# Side-chain replacements in a nanobody directed at a FeoA-like protein

The target is a ferrous iron transporter FeoA-like domain-containing protein from Erysipelotrichaceae, and the sequence used may represent one domain of it.

Target sequence: MRLKDVPLSSTVKVVSIDLNEDTKRRLQSLGMLPGTPLQVLHRKKSGTMVISLRSNRFAIGSKMSAGIEVDHV

The binder is a nanobody (VHH) of 126 residues. Both chains are numbered sequentially, without an antibody numbering scheme.

Starting design: QVQLQESGGGLVQAGGSLRLSCAASGGTSSIYVMAWFRQAPGKAREFAAGILWRSGSTDYEDSVKGRFTISRDNAKNTMYLQMNSLKPEDTAVYYCAAGRLDLDIIPLNDNIYDYWGKGTQVTVSS

Computed backbone of the complex, before any changes:
């Protein structure tokens, strides 16, 4: 399941990052590692998604959320 | 070392407008995201608006959306915040922040940002 398709207020776990190597490495440095839980807090009309990862909140674009594979906790 | 300097703060009546500027200097090639945070008296510092430096994509806290506009001038390494329809609740110290996170991500937490200005006071009288 792609992160962009996760319902609001859902908690999921990271499975993999299907983005270029440099982007993947940087996301992993934020703690986006296999098995790490994340929560979808808000979805905006633009397709921008606000997520919570390790107590930090991020606004991420739809291209990035389309490249992050997640699964049910 | 990146240095950030805010300007444009001041006293304004409710319904008025102000334009804040944040000039970045030193090592600015490492900046990928910039944001405005604000801290009202007795409150935590909160995200107001952010901008991705390369794409120009923006995000706004709900309380300022439609009233505030963040923008940047890459040639001058300067970020702006146009604040319209100001309310007394907008009274705060406004801080410019910059981050080295090379992603299409706008962090909403202040602890993620690497560089900070000293802040500029905005006071909105009723």
């Amino acid at each position: 399941m792609r992160l962009k398709d996760v319902p609001l207020s859902s908690t999921v776990k990271v499975v993999s990052i299907d983005l270029n190597e440099d982007t993947k490495r940087r996301l992993q440095s934020l703690g986006m590692l296999p098995g790490t839980p994340l929560q979808v807090l808000h979805r905006k009309k633009s397709g921008t998604m606000v997520i919570s990862l390790r107590s930090n909140r991020f606004a991420i674009g739809s291209k990035m959320s389309a490249g992050i594979e997640v699964d049910h906790v | 070392q990146v240095q950030l300097q805010e300007s444009g703060g001041g006293l304004v009546q409710a319904g008025g407008s102000l334009r804040l500027s944040c000039a970045a200097s030193g090592g600015t090639s490492s900046i990928y995201v910039m944001a405005w945070f604000r801290q009202a008296p007795g409150k935590a510092r909160e995200f107001a608006a952010g901008i991705l430096w390369r794409s120009g994509s923006t995000d706004y806290e709900d309380s300022v959306k439609g009233r505030f506009t963040i923008s940047r001038d890459n040639a001058k390494n300067t970020m702006y915040l146009q604040m319209n329809s100001l309310k007394p609740e907008d009274t705060a110290v406004y801080y410019c922040a910059a981050g080295r996170l090379d992603l299409d991500i706008i962090p909403l937490n202040d602890n993620i940002y690497d560089y900070w200005g000293k802040g500029t006071q905005v006071t909105v009288s009723s």

The site on the target has a helical part, comprising T23, R26, L27, L30 and M64, and a strand part, comprising K44, T48, V50 and N56 through I60, with S55 in an adjoining loop. The starting binder meets it mainly through CDR3. Binder residues 101 to 103 lie against the helical part, while I106 and L108 form main-chain hydrogen bonds with target A59 and R57. Outside this loop, binder D59 and Y60 engage target K44.

All structures here are computed, and so is every verdict on whether binding improves, declines or holds; nothing is measured. Each step modifies the running best and is compared with it.

## Step 1: P to D at position 107 and I to L at position 112

In the starting CDR3, P107 rests on target F58 and I112 on target N56. With aspartate and leucine in their places, the design is a poorer predicted binder, and the starting design remains the running best.

D107 still meets target F58, and L112 reaches target R26, L30 and F58. Contacts shift elsewhere too: binder L101 moves from target L30 to R26, binder D104 pairs with target G61, and binder Y60 and D102 lose target K44 and R26, respectively. Trading a rigid proline for a charge beside an aromatic ring may reposition the loop, although the two replacements are not separated here.

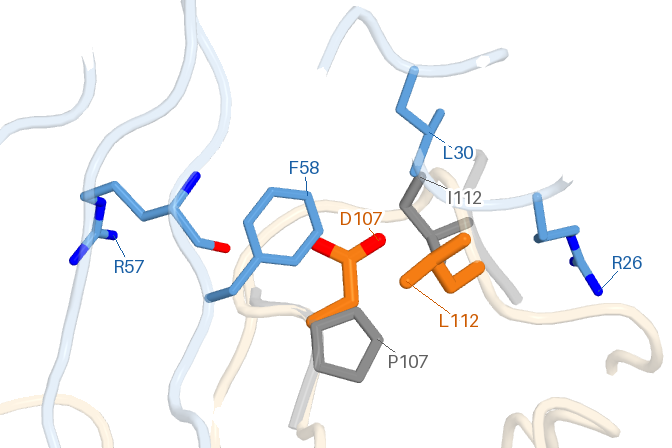
P to D at position 107 and I to L at position 112 near target R26, L30 and F58, with the old binder laid onto the new pose, old side chains gray, new ones orange and target residues blue. Each close-up shows one of several predicted models, with close polar atoms joined by dashes; the text counts only contacts that most of the models share.

## Step 2: D to I at position 102 and N to D at position 109

Binder D102 lies against target R26, close to the like charge of target D22. Binder N109 touches target N56 and hydrogen-bonds to the backbone of target R57. Predicted affinity is higher after the two replacements, and both are carried forward.

I102 keeps the contact with target R26. D109 retains the backbone hydrogen bond and adds packing and a salt bridge with target R57. New hydrogen bonds also link binder L108 to target R57 and binder N111 to target N56. The gain plausibly comes from removing a repelled carboxylate, from placing one beside an arginine, or from both.

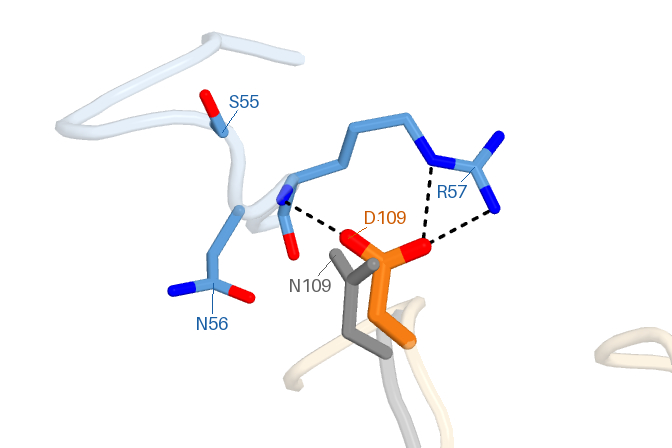
N to D at position 109, with target S55, N56 and R57.

## Step 3: D to V at position 104 and L to W at position 108

Binder D104 only grazes target M64, whereas L108 sits against target V50, R57 and F58. The variant underperforms in silico by a wide margin and is discarded.

It has no reliably modelled placement on the target, so new contacts cannot be assigned. Tryptophan may be too large for the space that leucine fills, though valine at 104 could also disturb the loop.

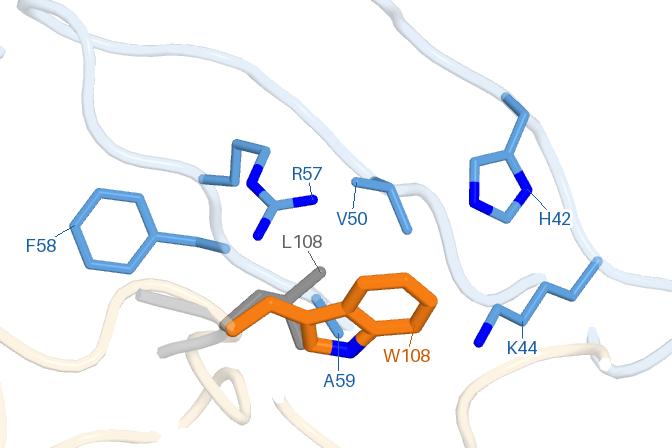
L to W at position 108, laid onto the earlier design's pose near target V50, R57 and F58.

## Step 4: V to Q at position 33 and I to L at position 112

V33, in CDR1, has no consistent contact with the target, and binder I112 touches target N56. The new design is expected to be a stronger binder and becomes the running best.

Q33 likewise finds no lasting partner, while L112 touches target F58 as well as N56. The added hydrophobic contact is the more visible explanation, but an indirect effect of Q33 cannot be excluded. Since leucine at 112 is accommodated here, aspartate at 107 becomes the likelier cause of the loss in step 1.

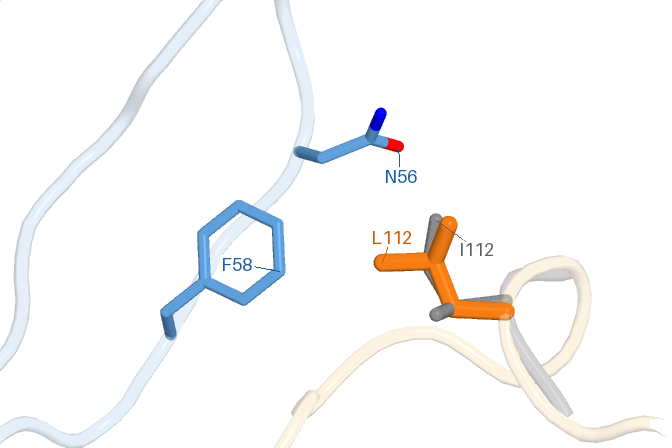
I to L at position 112, with target N56 and F58.

## Step 5: L to M at position 103 and D to S at position 104

Binder L103 nestles among target T23, R26 and L27, and its neighbor D104 brushes target M64. The variant is far inferior by the score, and neither replacement is kept.

M103 holds no stable contact, and S104 remains at the margin of target M64. Binder I102 gains target L27, but P107 loses target F58. The flexible methionine probably fails to seat against the helix as branched leucine does, although the serine may contribute.

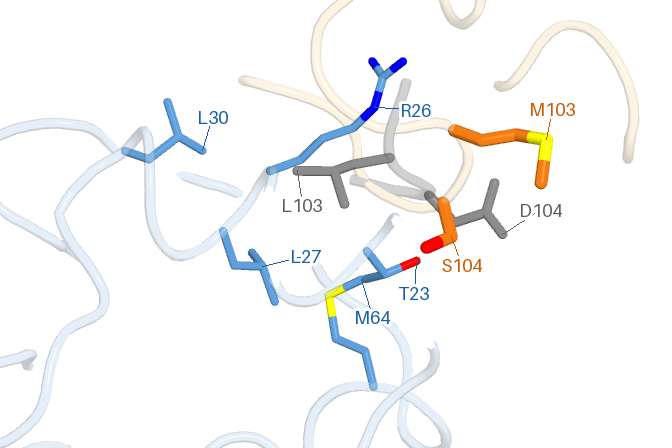
L to M at position 103 and D to S at position 104, with target T23, R26, L27 and M64.

## Step 6: I to F at position 105

Binder I105 occupies a hydrophobic patch formed by target F58, I60 and M64. With phenylalanine there, predicted affinity is much lower, so isoleucine stays.

The ring keeps these partners and also reaches target L27, so the contacts alone do not explain the loss. One possibility is that the patch accommodates so bulky a group only with strain.

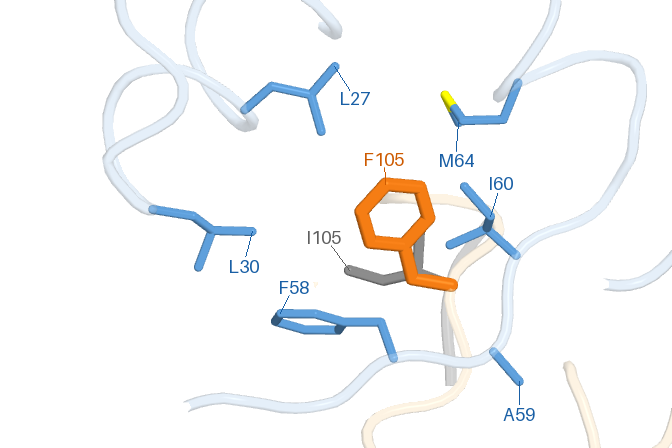
I to F at position 105, with target L27, F58, I60 and M64.

## Step 7: L to F at position 103

This step changes only binder L103, the leucine against target T23, R26 and L27. The result is a much poorer predicted binder and is set aside.

F103 touches only target T23, and binder L108 loses a hydrogen bond to target R57. Together with step 5, this suggests that the helix calls for the shape of leucine, and that hydrophobicity alone is insufficient.

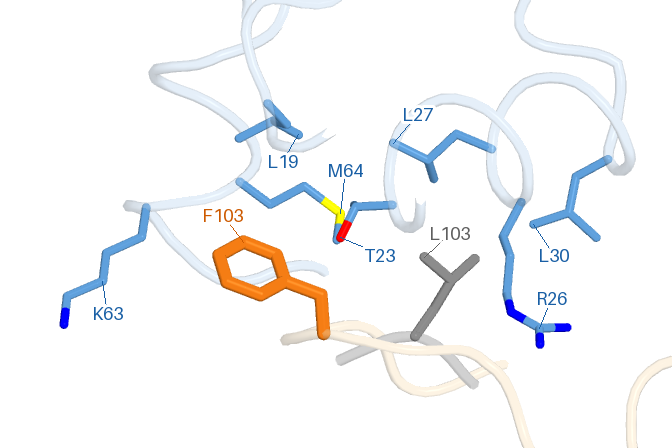
L to F at position 103, with target T23, R26 and L27.

## Step 8: W to I at position 53

W53 lies in CDR2 and makes no persistent contact with the target. Predicted affinity is essentially unchanged with isoleucine, and the running best keeps its tryptophan.

I53 is equally uninvolved, which probably explains why a considerable change in size matters so little.

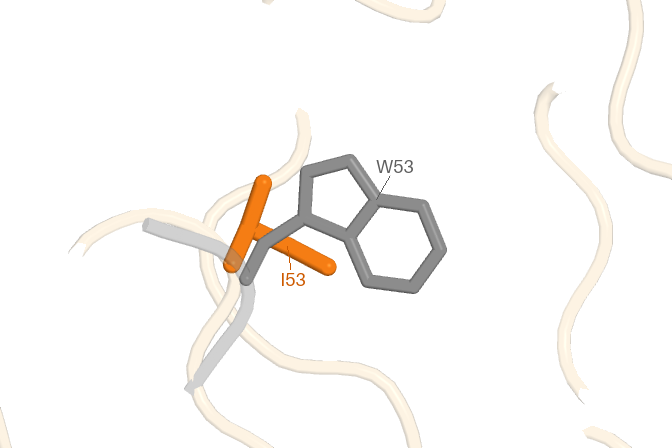
W to I at position 53, with no target residue near enough to be drawn.

## Step 9: I to P at position 105 and P to K at position 107

Binder I105 and P107 both lean on target F58, and I105 also meets target I60 and M64. The variant is expected to be a far weaker binder and is dropped.

The modelling yields no dependable complex. Proline at 105 restricts the backbone just before binder I106 pairs with target A59, while lysine at 107 loosens it just after and adds a charge. Either could disrupt that pairing.

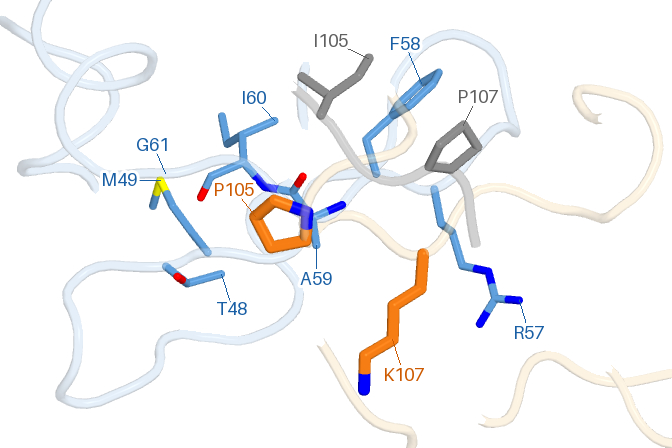
I to P at position 105 and P to K at position 107, laid onto the earlier design's pose near target F58, A59 and I60.

## Step 10: D to E at position 59 and I to Q at position 105

D59, in CDR2, forms a salt bridge with target K44 and touches target A59, while binder I105 covers target F58, I60 and M64. This pair of replacements underperforms severely in silico and is not retained.

The binder's position is too uncertain for contacts to be read. Glutamate preserves the charge at 59, so a polar amide on the hydrophobic patch seems the likelier cause, though the longer acid is not tested alone.

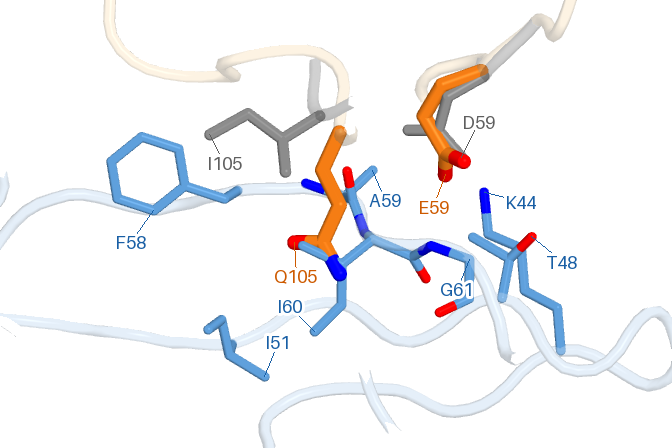
D to E at position 59 and I to Q at position 105, laid onto the earlier design's pose near target K44, F58 and I60.

## Step 11: I to Q at position 102

Binder I102, introduced in step 2, rests against target R26. The glutamine variant outperforms the running best in silico and takes its place.

Q102 preserves the packing and adds a hydrogen bond to target R26. A neutral amide appears to suit this spot because it offers the arginine a polar partner without bringing a negative charge near target D22, as the original aspartate does.

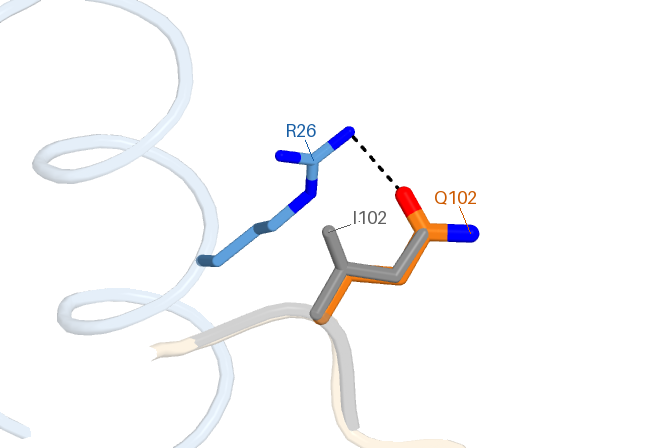
I to Q at position 102, with target R26.

## Step 12: Q to P at position 102 and L to D at position 108

Binder Q102 hydrogen-bonds to target R26, and L108 fills the space beside target V50, R57 and F58. Predicted affinity is far lower with proline and aspartate, and the running best stands.

No credible binding arrangement emerges. Proline cannot supply the side-chain hydrogen bond, and aspartate would put a charge against largely nonpolar surface, so both may contribute.

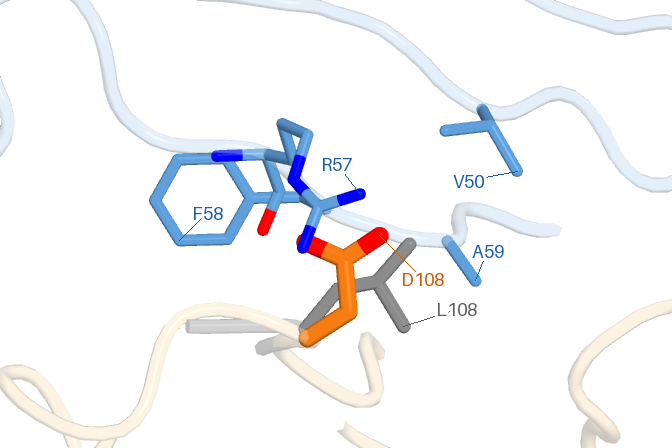
L to D at position 108, laid onto the earlier design's pose near target V50, R57 and F58.

## Step 13: I to V at position 105

This replacement shortens binder I105, which contacts target F58, I60 and M64, by one carbon. The two designs are about level by the score, and isoleucine is retained.

V105 reaches the same target residues. Read alongside step 6, this suggests that the patch suits a compact, β-branched aliphatic side chain and tolerates a small trim better than added bulk.

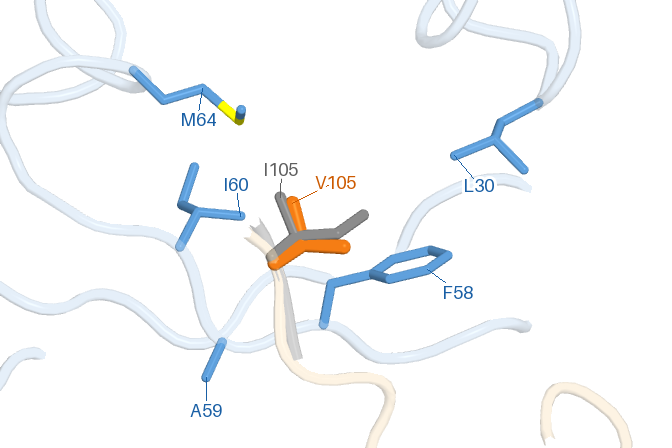
I to V at position 105, with target F58, I60 and M64.

## Step 14: L to V at position 108

Here the residue shortened is binder L108, which contacts target V50, R57 and F58. The variant is a much poorer predicted binder and is not carried forward.

V108 keeps its main-chain pairing and packing with target R57, but loses a further hydrogen bond to it and no longer reaches target V50 or F58. Backbone pairing apparently cannot compensate for the missing reach of leucine.

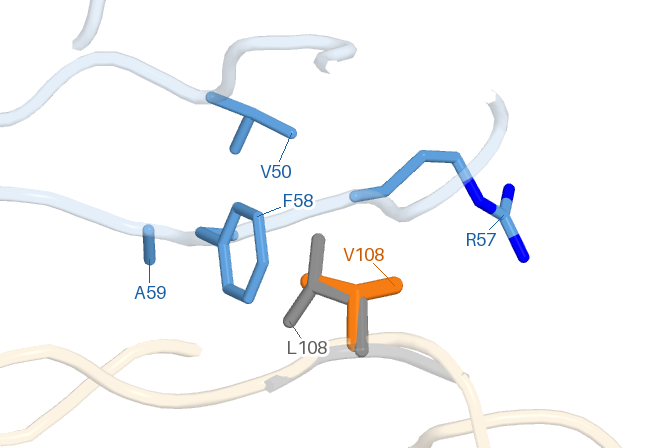
L to V at position 108, with target V50, R57 and F58.

## Step 15: P to F at position 107 and L to N at position 108

These adjacent binder residues share target F58, and L108 also touches target V50 and R57. The resulting design is greatly inferior by the score and is rejected.

It cannot be placed on the target with confidence. Asparagine is close to leucine in size but polar, and phenylalanine removes the constraint of proline. Their separate effects remain unresolved.

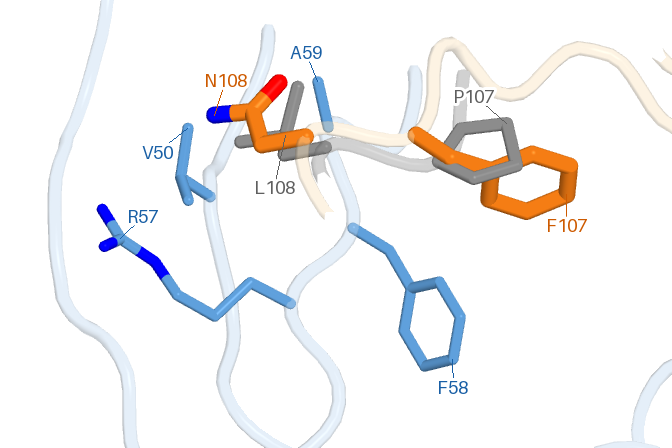
P to F at position 107 and L to N at position 108, laid onto the earlier design's pose near target V50, R57 and F58.

## Step 16: L to R at position 101 and D to Q at position 109

Binder L101 lies on target L30, and D109 forms the salt bridge with target R57. The variant is expected to be a weaker binder, leaving the running best unchanged.

R101 still touches target L30. Q109 meets target N56 and keeps the hydrogen bond to the R57 backbone, but the salt bridge disappears, along with a hydrogen bond from binder L108. This resembles the arrangement with the original asparagine and supports a preference for an acid at 109, although arginine at 101 may carry its own cost.

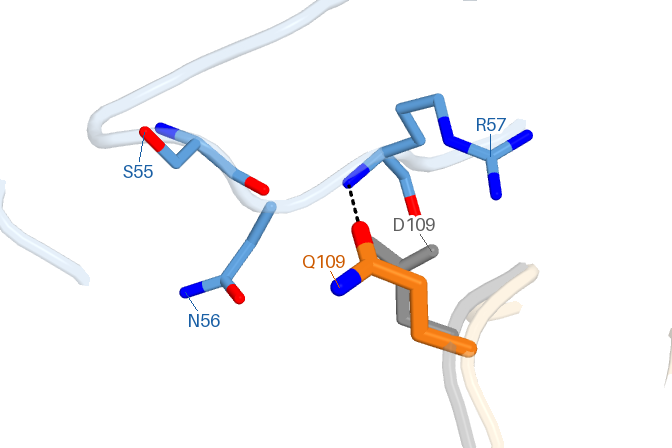
D to Q at position 109, with target S55, N56 and R57.

## Step 17: Q to I at position 102 and D to I at position 104

Binder Q102 hydrogen-bonds to target R26, while D104 makes only glancing contact with target M64. With isoleucine at both positions, predicted affinity is much lower, and neither is kept.

I102 loses the hydrogen bond, reversing step 11. I104 settles against target T23, R26, L27 and M64, while binder L103 leaves target T23 and R26. Binder L103 and I105 now touch target L30, which binder L101 loses. The extra hydrophobic residue seems to compete for the place of L103 and shift the loop along the helix.

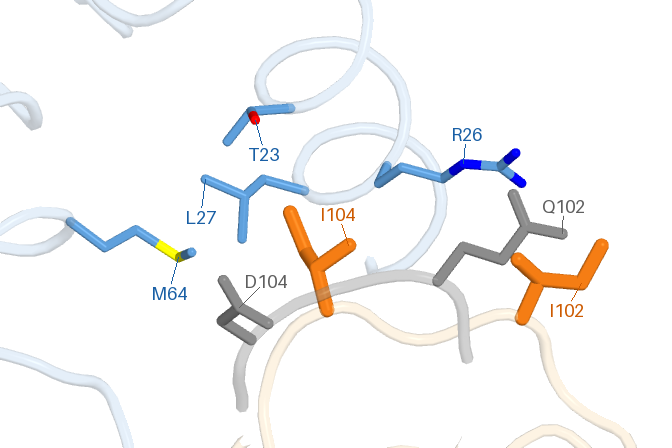
Q to I at position 102 and D to I at position 104, with target T23, R26, L27 and M64.

## The resulting design and what the target favors

The best design overall is that of step 11, a far better predicted binder than the start, with a confidently modelled interface. It carries V to Q at position 33, D to Q at position 102, N to D at position 109 and I to L at position 112.

Final design: QVQLQESGGGLVQAGGSLRLSCAASGGTSSIYQMAWFRQAPGKAREFAAGILWRSGSTDYEDSVKGRFTISRDNAKNTMYLQMNSLKPEDTAVYYCAAGRLQLDIIPLDDNLYDYWGKGTQVTVSS

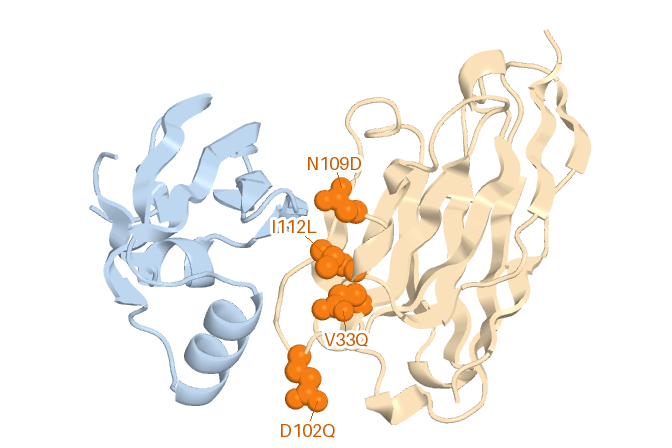
The whole final complex, with the target pale blue, the binder pale orange and side chains that differ from the start as orange spheres.

The predictions favor a CDR3 that pairs its backbone with target R57 and A59 and presents closely fitted aliphatic side chains. These are leucine at 103 against the helix, isoleucine or valine at 105 on target F58, I60 and M64, and leucine at 108 reaching target V50 and F58. Binder P107 and D104 may help to shape this loop, though neither is replaced alone.

Around this core, the predictions favor a neutral hydrogen-bonding side chain at 102 for target R26 and, on the evidence of paired replacements, an acid at 109 for target R57 and leucine at 112 for target F58. The favored design also retains binder D59 against target K44 and L101 against target L30. The predictions disfavor phenylalanine at 103 or 105 and a shorter side chain at 108. With less certain attribution, they also argue against polar residues at 105 or 108, tryptophan at 108, moving the loop's proline, and a competing hydrophobic residue at 104.